The starting design is a 73-residue minibinder aimed at an AIG1-type G domain-containing protein from Cyprinidae.

Starting design: QKFTREELYRLRSKLDFFYYKKFGEPLQPPPGDEKAIEIRFENGKMVFKSKNKDKLALVEKTYKEFLKKELAQ

Target: MIIVLLGKSVSENSRVGNFILGRAAFDSEAPPDVVERVGGRLKDRHVIIINSPQLLQTNISDHQITQTVRECVSLSDPGPHVIVLLLEHEQCSTEEQERVEKLLDSFSERLFQHTMVLSTQEPTETNDILQEIIQKCSDRHFSLQRSSSPDDLLRAFEDIVKMNDGRHLDVGHFSRSS

Folding the sequences together gives this model.
């Protein structure tokens, strides 16, 4: 099972990736523009995290987005099964929504069928932009709490894989030109 | 050969992929696994540490093979 973890913060992405893998796999001091692949085993399952803590940042260029997506695809061959959007209620604006929509063009038009939203903070108020993104992901939203186990999150991932009949995201439109 | 910190993170990711394709298992299993291995970046180099001497030898050999291919381009 190959999971792409997209976010805006190296420290938050690292915390979520380490929670899934059950070890200190990702370093909070890693360069934000580096896409990392780390594999592990949770119980009897092979889990692979492709970590991109920069791709949801609104200050990166379209060229950097395309290059970063190519790197994610290259590390996920033949393609990822699950896309996780690490989004917080207090930090989700129209700029993040536009970035998420640009990812549709960069990865695949079927992106949202493989995608869920993950939040790590309890909301103090509603965020209509975040709710629109969640709706596009077929209401797939996971709120990570202190009581959450990696198994709870893995069940959410397995539900996505099952809904796609075990298929990975189709990224075959990428060329390997360099 | 000394690598930058950014290069070392990228090499570790590519090594994980190379190892998985070759052996069908993760480079770094969970802590407490008998094949647990630690990867450190020291003086621009990738350094492996494990209590399992067979795992350590396999990973070091695999890294040398991987690095020759990666640098031959």
């Amino acid at each position: 099972m190959i999971i792409v973890l997209l976010g805006k913060s190296v420290s938050e992405n690292s915390r979520v990736g380490n929670f899934i893998l059950g070890r200190a796999a990702f370093d909070s001091e890693a360069p934000p523009d580096v896409v990392e692949r780390v594999g592990g085993r949770l119980k009897d399952r092979h889990v692979i995290i492709i970590n991109s803590p920069q791709l949801l940042q609104t200050n990166i260029s379209d060229h950097q987005i395309t290059q970063t997506v190519r790197e994610c695809v290259s590390l996920s061959d033949p393609g990822p099964h699950v896309i996780v959007l690490l989004l917080e209620h207090e930090q989700c604006s129209t700029e993040e929504q536009e970035r998420v929509e640009k990812l549709l063009d960069s990865f695949s038009e079927r992106l949202f069928q493989h995608t869920m939203v993950l939040s790590t903070q309890e909301p103090t108020e509603t965020n209509d932009i975040l709710q629109e993104i969640i709706q596009k992901c077929s209401d797939r939203h996971f709120s990570l709490q202190r009581s959450s186990s990696p198994d709870d999150l893995l069940r959410a991932f397995e539900d996505i894989v099952k809904m796609n009949d075990g298929r990975h995201l189709d990224v075959g439109h990428f060329s390997r030109s360099s | 050969q000394k690598f930058t910190r950014e290069e070392l993170y990228r090499l570790r990711s590519k090594l994980d992929f190379f190892y998985y394709k070759k052996f069908g298992e993760p480079l770094q299993p969970p802590p407490g696994d008998e094949k647990a291995i630690e990867i450190r970046f020291e003086n621009g180099k990738m350094v492996f540490k494990s209590k399992n001497k067979d795992k350590l030898a396999l990973v070091e050999k695999t890294y040398k093979e991987f690095l020759k291919k990666e640098l031959a381009q």

The binder lays its first helix along the target strand bearing Glu36 and Arg37. On that helix, Arg5, Arg10, Arg12 and Asp16 form salt bridges with target Asp27, Glu71, Glu36 and Arg37 respectively, while Tyr9, Ser13, Phe17 and Tyr20 add close contacts. The following loop reaches target Arg23, Arg41 and His46.

All structures and binding outcomes here are computer predictions, not measurements. Each candidate is built from, and compared with, the best design so far, called the reference.

## Candidate 1

Problem: What happens when the binder's helix takes Ser13 to Ala and Asp16 to Asn?

Solution: The predicted effect is strongly negative, and no reliable bound arrangement emerges. In the reference, Ser13 hydrogen-bonds to the backbone of target Arg37, and Asp16 pairs with its charged side chain. Removing a hydroxyl and a charge plausibly loosens both holds.

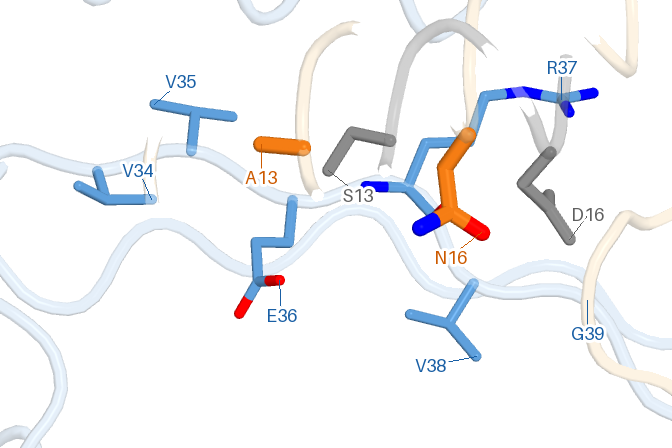
Ser13 to Ala and Asp16 to Asn near target Glu36 and Arg37, with old side chains gray, new ones orange and target residues blue. Each close-up shows one of several predicted models, with close polar atoms joined by dashes; some don't hold up in repeat predictions, and the text doesn't count them.

## Candidate 2

Problem: How does the binder fare with Arg12 to Trp in the helix and Pro31 to Tyr in the loop?

Solution: The predicted effect is sharply negative. The reference's Arg12 pairs with target Glu36, and Pro31 rests against target Arg23. The candidate cannot be placed with confidence, so crowding by the new rings is only a guess.

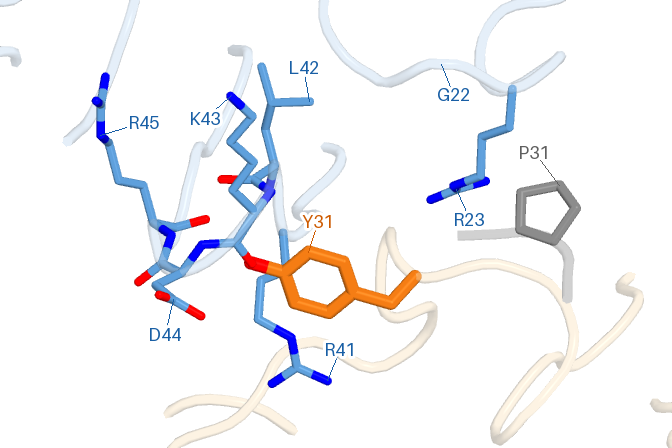
Pro31 to Tyr, overlaid on the reference's pose, near target Arg23 and Arg41.

## Candidate 3

Problem: What follows from the helix edits Glu6 to Arg and Phe17 to Leu?

Solution: The predicted effect is clearly positive, and this becomes the reference. Glu6 sat near the like charge of target Asp33, whereas Arg6 forms a salt bridge with it. Leu17 keeps contact with target Arg37 but leaves target Asp77, which binder Lys21 now touches. Turning repulsion into attraction is a likely benefit, though the edits' shares cannot be separated.

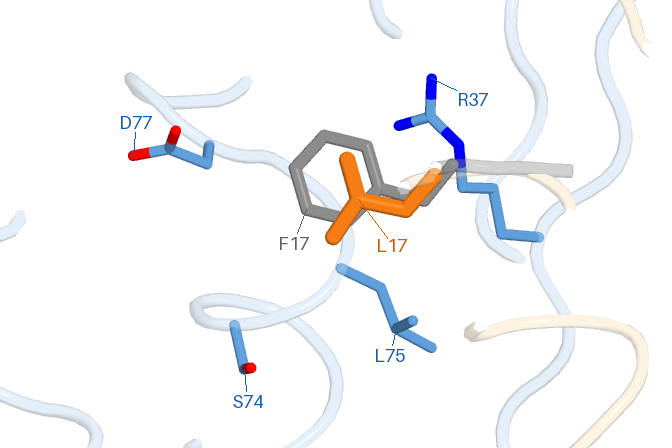
Phe17 to Leu among target Arg37, Leu75 and Asp77.

## Candidate 4

Problem: What do Arg12 to Lys and Asp16 to Glu, both preserving charge, do to the binder?

Solution: The predicted effect is strongly positive, making this the new reference. Lys12 gives up the salt bridge with target Glu36 and only grazes target Ala25. Glu16, like Asp16, pairs with target Arg37. Its extra methylene may allow a more comfortable geometry, but the contacts alone do not explain the gain.

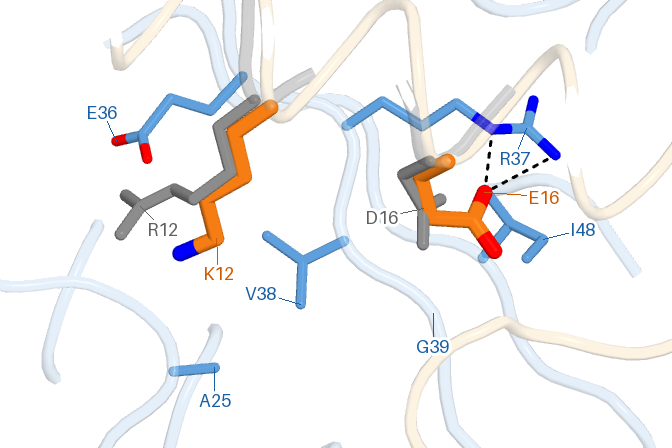
Asp16 to Glu and Arg12 to Lys near target Ala25, Glu36 and Arg37.

## Candidate 5

Problem: How do Glu16 to Asp and Leu17 to Phe, both starting residues, suit the binder now?

Solution: Their predicted effect is heavily negative. Asp16 keeps the bridge to target Arg37 and adds contacts with target Val38 and the Gly39 backbone, while Phe17 reaches target Asp77 again. More contacts evidently need not mean a better fit.

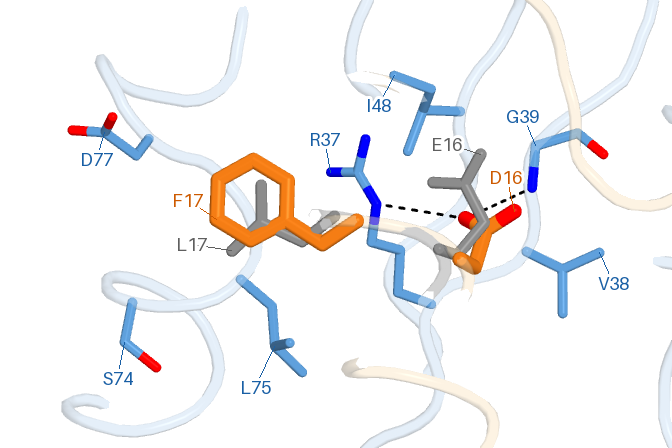
Glu16 to Asp and Leu17 to Phe around target Arg37, Gly39 and Asp77.

## Candidate 6

Problem: What comes of Tyr9 to Lys and Arg10 to Tyr in the binder's helix?

Solution: A large negative effect is predicted. Tyr9 hydrogen-bonded to target Asp27 and lay against Ala30, Pro31 and Glu36. Lys9 instead touches target Val34 and pairs with Glu36. Tyr10 finds no lasting partner, forfeiting the bridge to target Glu71. The new charge pair apparently cannot repay these losses.

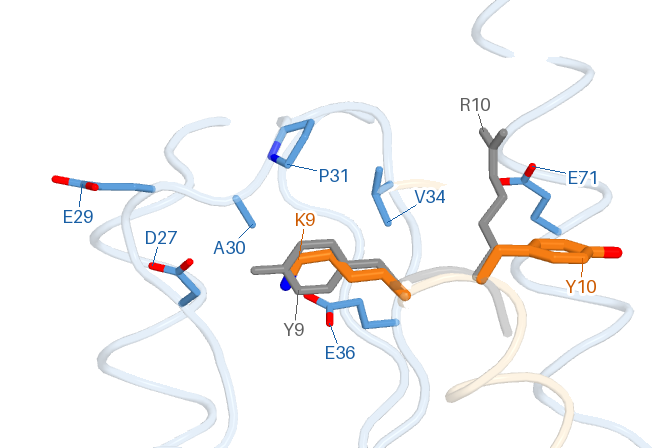
Tyr9 to Lys and Arg10 to Tyr near target Asp27, Glu36 and Glu71.

## Candidate 7

Problem: How does the binder's helix respond to Lys12 to Met and Glu16 to Leu?

Solution: The predicted effect is severely negative, with no dependable placement on the target. Lys12 made little contact, but Glu16 paired with target Arg37. Leucine cannot complement that charge, which may account for the result.

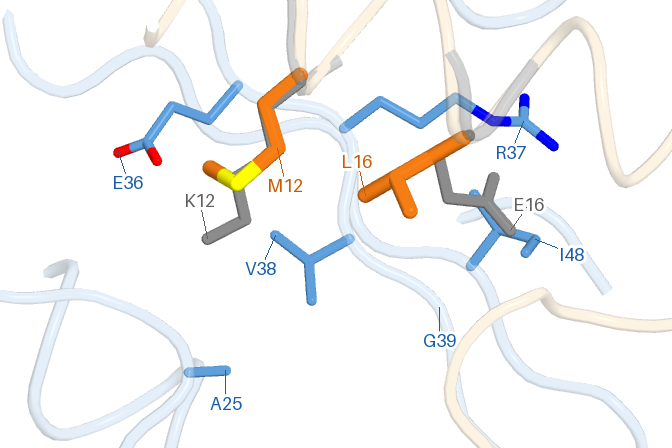
Glu16 to Leu and Lys12 to Met, overlaid on the reference's pose, near target Ala25 and Arg37.

## Candidate 8

Problem: What results from Arg5 to Glu in the binder's helix and Pro30 to Tyr in its loop?

Solution: The predicted effect is roughly neutral, so the reference stays. Glu5 loses the bridge that Arg5 now makes with target Glu29, while Tyr30 leans on target Arg41 as proline did. That bridge may be dispensable, unless the edits offset each other.

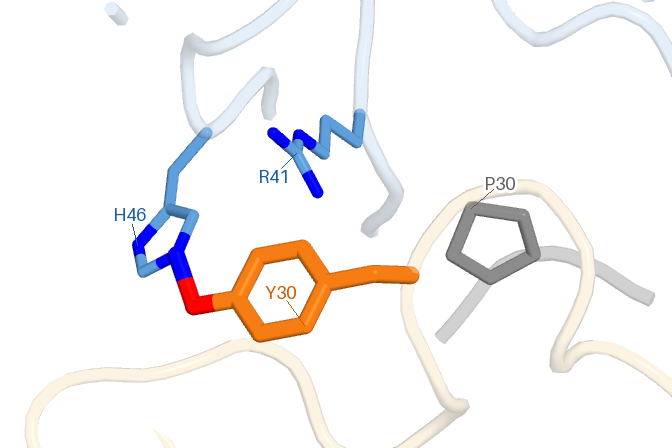
Pro30 to Tyr beside target Arg41 and His46, with the old binder overlaid on the new pose.

## Candidate 9

Problem: Where do Lys21 to Leu in the helix and Pro30 to Asn in the loop leave the binder?

Solution: The predicted effect is strongly negative. Leu21 trades a salt bridge with target Asp77 for contact with Pro78. Asn30 hydrogen-bonds to the backbone of target Arg41, where proline made nonpolar contact. Binder Arg10 also loses target Glu71, so two broken charge pairs may be the cost.

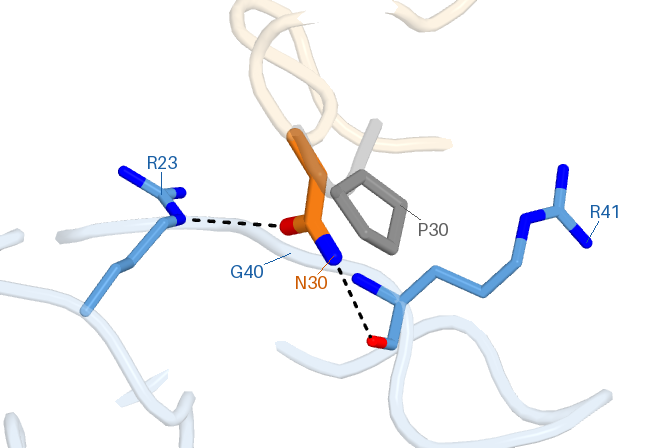
Pro30 to Asn near target Arg23, Gly40 and Arg41.

## Candidate 10

Problem: What do Leu17 to His in the binder's helix and Asp33 to Tyr in its loop bring?

Solution: Here the predicted effect is plainly negative. His17 keeps contact with target Arg37 and adds Leu75. Tyr33 lies against target Arg41 but cannot form the salt bridge that aspartate made, a plausible source of the decline.

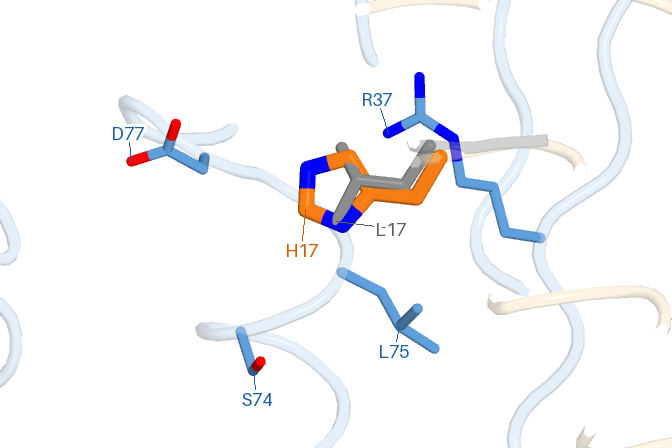
Leu17 to His among target Arg37, Leu75 and Asp77.

## Candidate 11

Problem: How does the binder's helix take Glu16 to Asp together with Tyr20 to Phe?

Solution: The predicted effect is steeply negative. Asp16 still pairs with target Arg37 and adds a hydrogen bond to the Gly39 backbone. Phe20 still meets target Ile48, although binder Pro26 loses target His46. The shorter acid or the missing hydroxyl may matter, but these small contact changes leave the size unexplained.

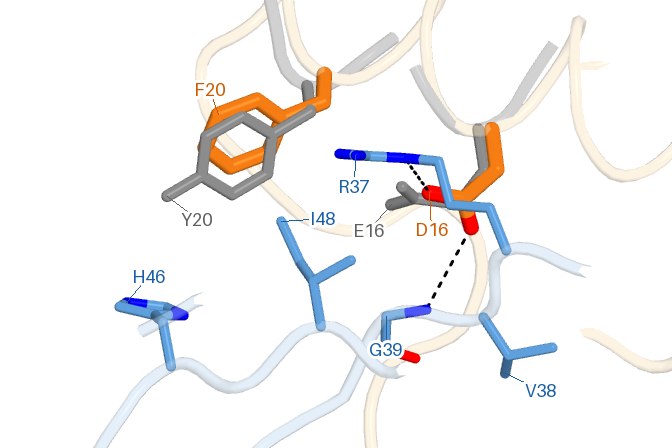
Glu16 to Asp and Tyr20 to Phe near target Arg37, His46 and Ile48.

## Candidate 12

Problem: What happens with Arg5 to Tyr in the binder's helix and Glu25 to Asn in its loop?

Solution: The prediction is a strongly negative effect. Tyr5 exchanges the bridge to target Glu29 for contact with target Pro31, and Asn25 loses a faint touch on target His46. Farther away, binder Lys12 gains a bridge to target Glu36 while binder Glu16 loses its bridge to Arg37, suggesting an unhelpful shift of the helix.

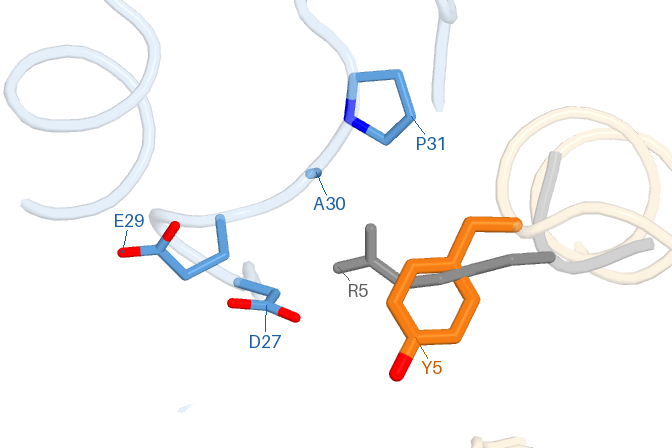
Arg5 to Tyr near target Asp27, Glu29 and Pro31.

## Candidate 13

Problem: How do Arg6 to His in the helix and Pro26 to Tyr in the loop affect the binder?

Solution: Their predicted effect is clearly negative. His6 replaces the salt bridge to target Asp33 with a hydrogen bond. Tyr26 gains hydrogen bonds to target His46 and the Gly40 and Val47 backbones, but loses proline's contact with Ile48. These bonds may be poor substitutes for a charge pair and a snug, rigid ring.

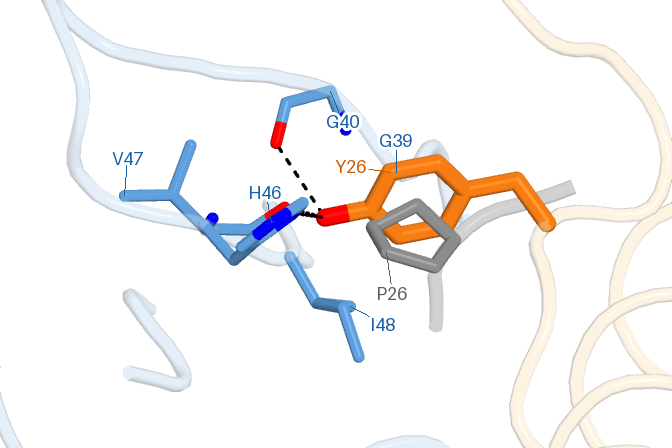
Pro26 to Tyr among target Gly40, His46, Val47 and Ile48.

## Candidate 14

Problem: What follows when the binder's helix carries Arg5 to Tyr and Leu17 to Trp?

Solution: The predicted effect is sharply negative, and the binder's position becomes uncertain. Arg5 paired with target Glu29, and Leu17 sat against target Arg37. Tryptophan may be too bulky there, though Tyr5 also appeared in another poorly faring candidate.

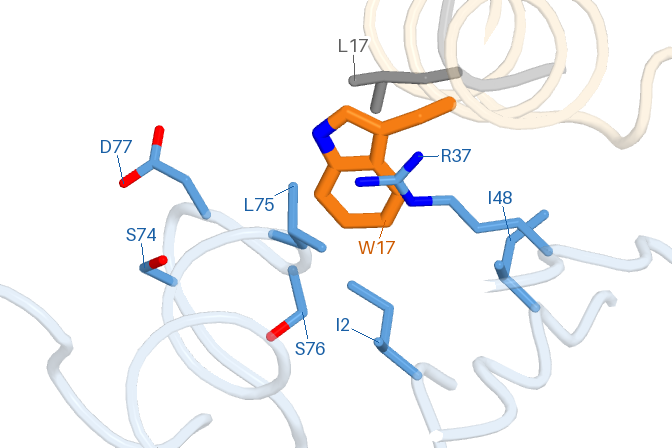
Leu17 to Trp near target Arg37, Leu75 and Asp77.

## Candidate 15

Problem: How does the binder do with Glu16 to Asp in the helix and Gln28 to Met in the loop?

Solution: A plainly negative effect is predicted. Asp16 retains the bridge to target Arg37, while Met28 only brushes target Arg23, against which Gln28 rested. Every return to Asp16 so far has fared worse, hinting that length matters, although a second edit always accompanied it.

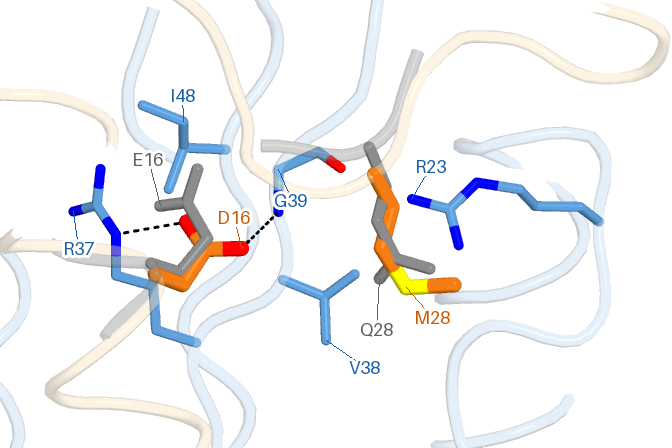
Glu16 to Asp and Gln28 to Met near target Arg23 and Arg37.

## Candidate 16

Problem: What comes of Leu17 to Phe in the binder's helix and Glu25 to Gly in its loop?

Solution: The predicted effect is distinctly negative. Phe17 touches target Asp77 as well as Arg37, and Gly25 loses the slight contact with target His46. Binder Glu16 also loses its bridge to Arg37. The ring may disturb that pair, but the bridge also broke when Glu25 was edited in candidate 12.

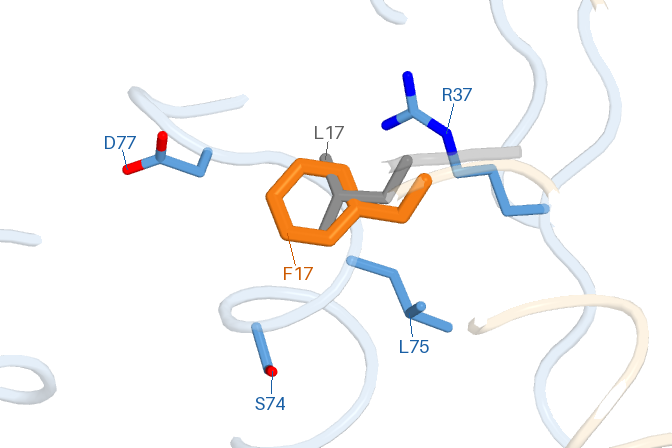
Leu17 to Phe among target Arg37, Leu75 and Asp77.

## Candidate 17

Problem: What do Arg6 to Tyr and Glu16 to Phe do in the binder's helix?

Solution: Their predicted effect is severely negative, leaving no trustworthy bound structure. Uncharged rings replace the partners of target Asp33 and Arg37, probably removing attractions that help position the helix.

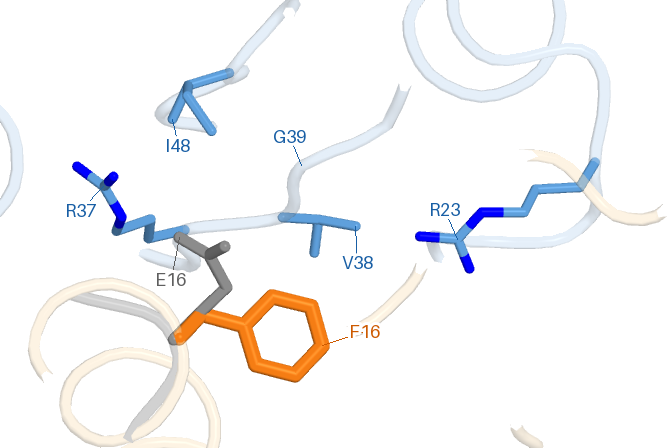
Glu16 to Phe, overlaid on the reference's pose, near target Arg37 and Ile48.

## Candidate 18

Problem: How does the binder's helix handle Lys12 to Ser and Leu17 to Ile?

Solution: The predicted effect is strongly negative, and the binder's placement is unresolved. Lys12 only skimmed target Ala25 and Leu17 met target Arg37, so the contacts explain little. Serine and beta-branched isoleucine both favor helices less than the residues they replace, which could contribute.

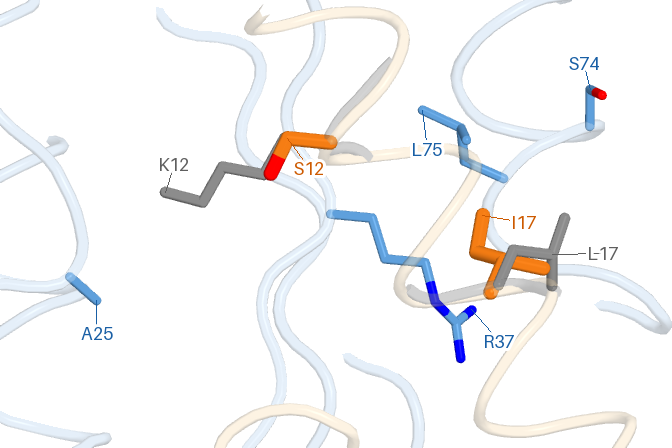
Leu17 to Ile and Lys12 to Ser, overlaid on the reference's pose, near target Ala25 and Arg37.

## What this target favors

Candidate 4 is the best design overall, carrying Glu6 to Arg, Arg12 to Lys, Asp16 to Glu and Phe17 to Leu. Its interface is modelled with confidence, and its predicted binding is far better than the start's.

Final design: QKFTRRELYRLKSKLELFYYKKFGEPLQPPPGDEKAIEIRFENGKMVFKSKNKDKLALVEKTYKEFLKKELAQ

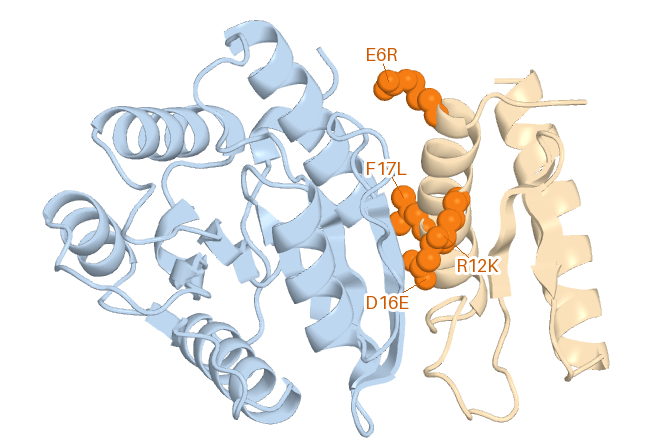
The whole final complex, with the target pale blue, the binder pale orange and side chains that differ from the start as orange spheres.

Because edits came in pairs, single-position preferences remain inferences. The predictions favor a binder helix that surrounds target Arg37 with a small hydrogen-bonding Ser13, a long acidic Glu16 and a medium-sized nonpolar Leu17. They favor positive charges at binder positions 6, 10 and 21, facing target Asp33, Glu71 and Asp77, and lysine at 12 despite its scant contact.

Binder Tyr9 supplies a ring and hydroxyl for the target loop around Asp27, and Tyr20 covers target Ile48. In the binder's loop, the predictions favor keeping Pro26 against the target's strands, Gln28 and Pro31 against target Arg23, and Asp33 opposite target Arg41. Binder positions 5 and 30 tolerate at least one pair of replacements.

The predictions argue against neutralizing or shortening the acid at 16, placing rings or isoleucine at 17, and trading the main salt bridges for uncharged contacts, even when those contacts are more numerous.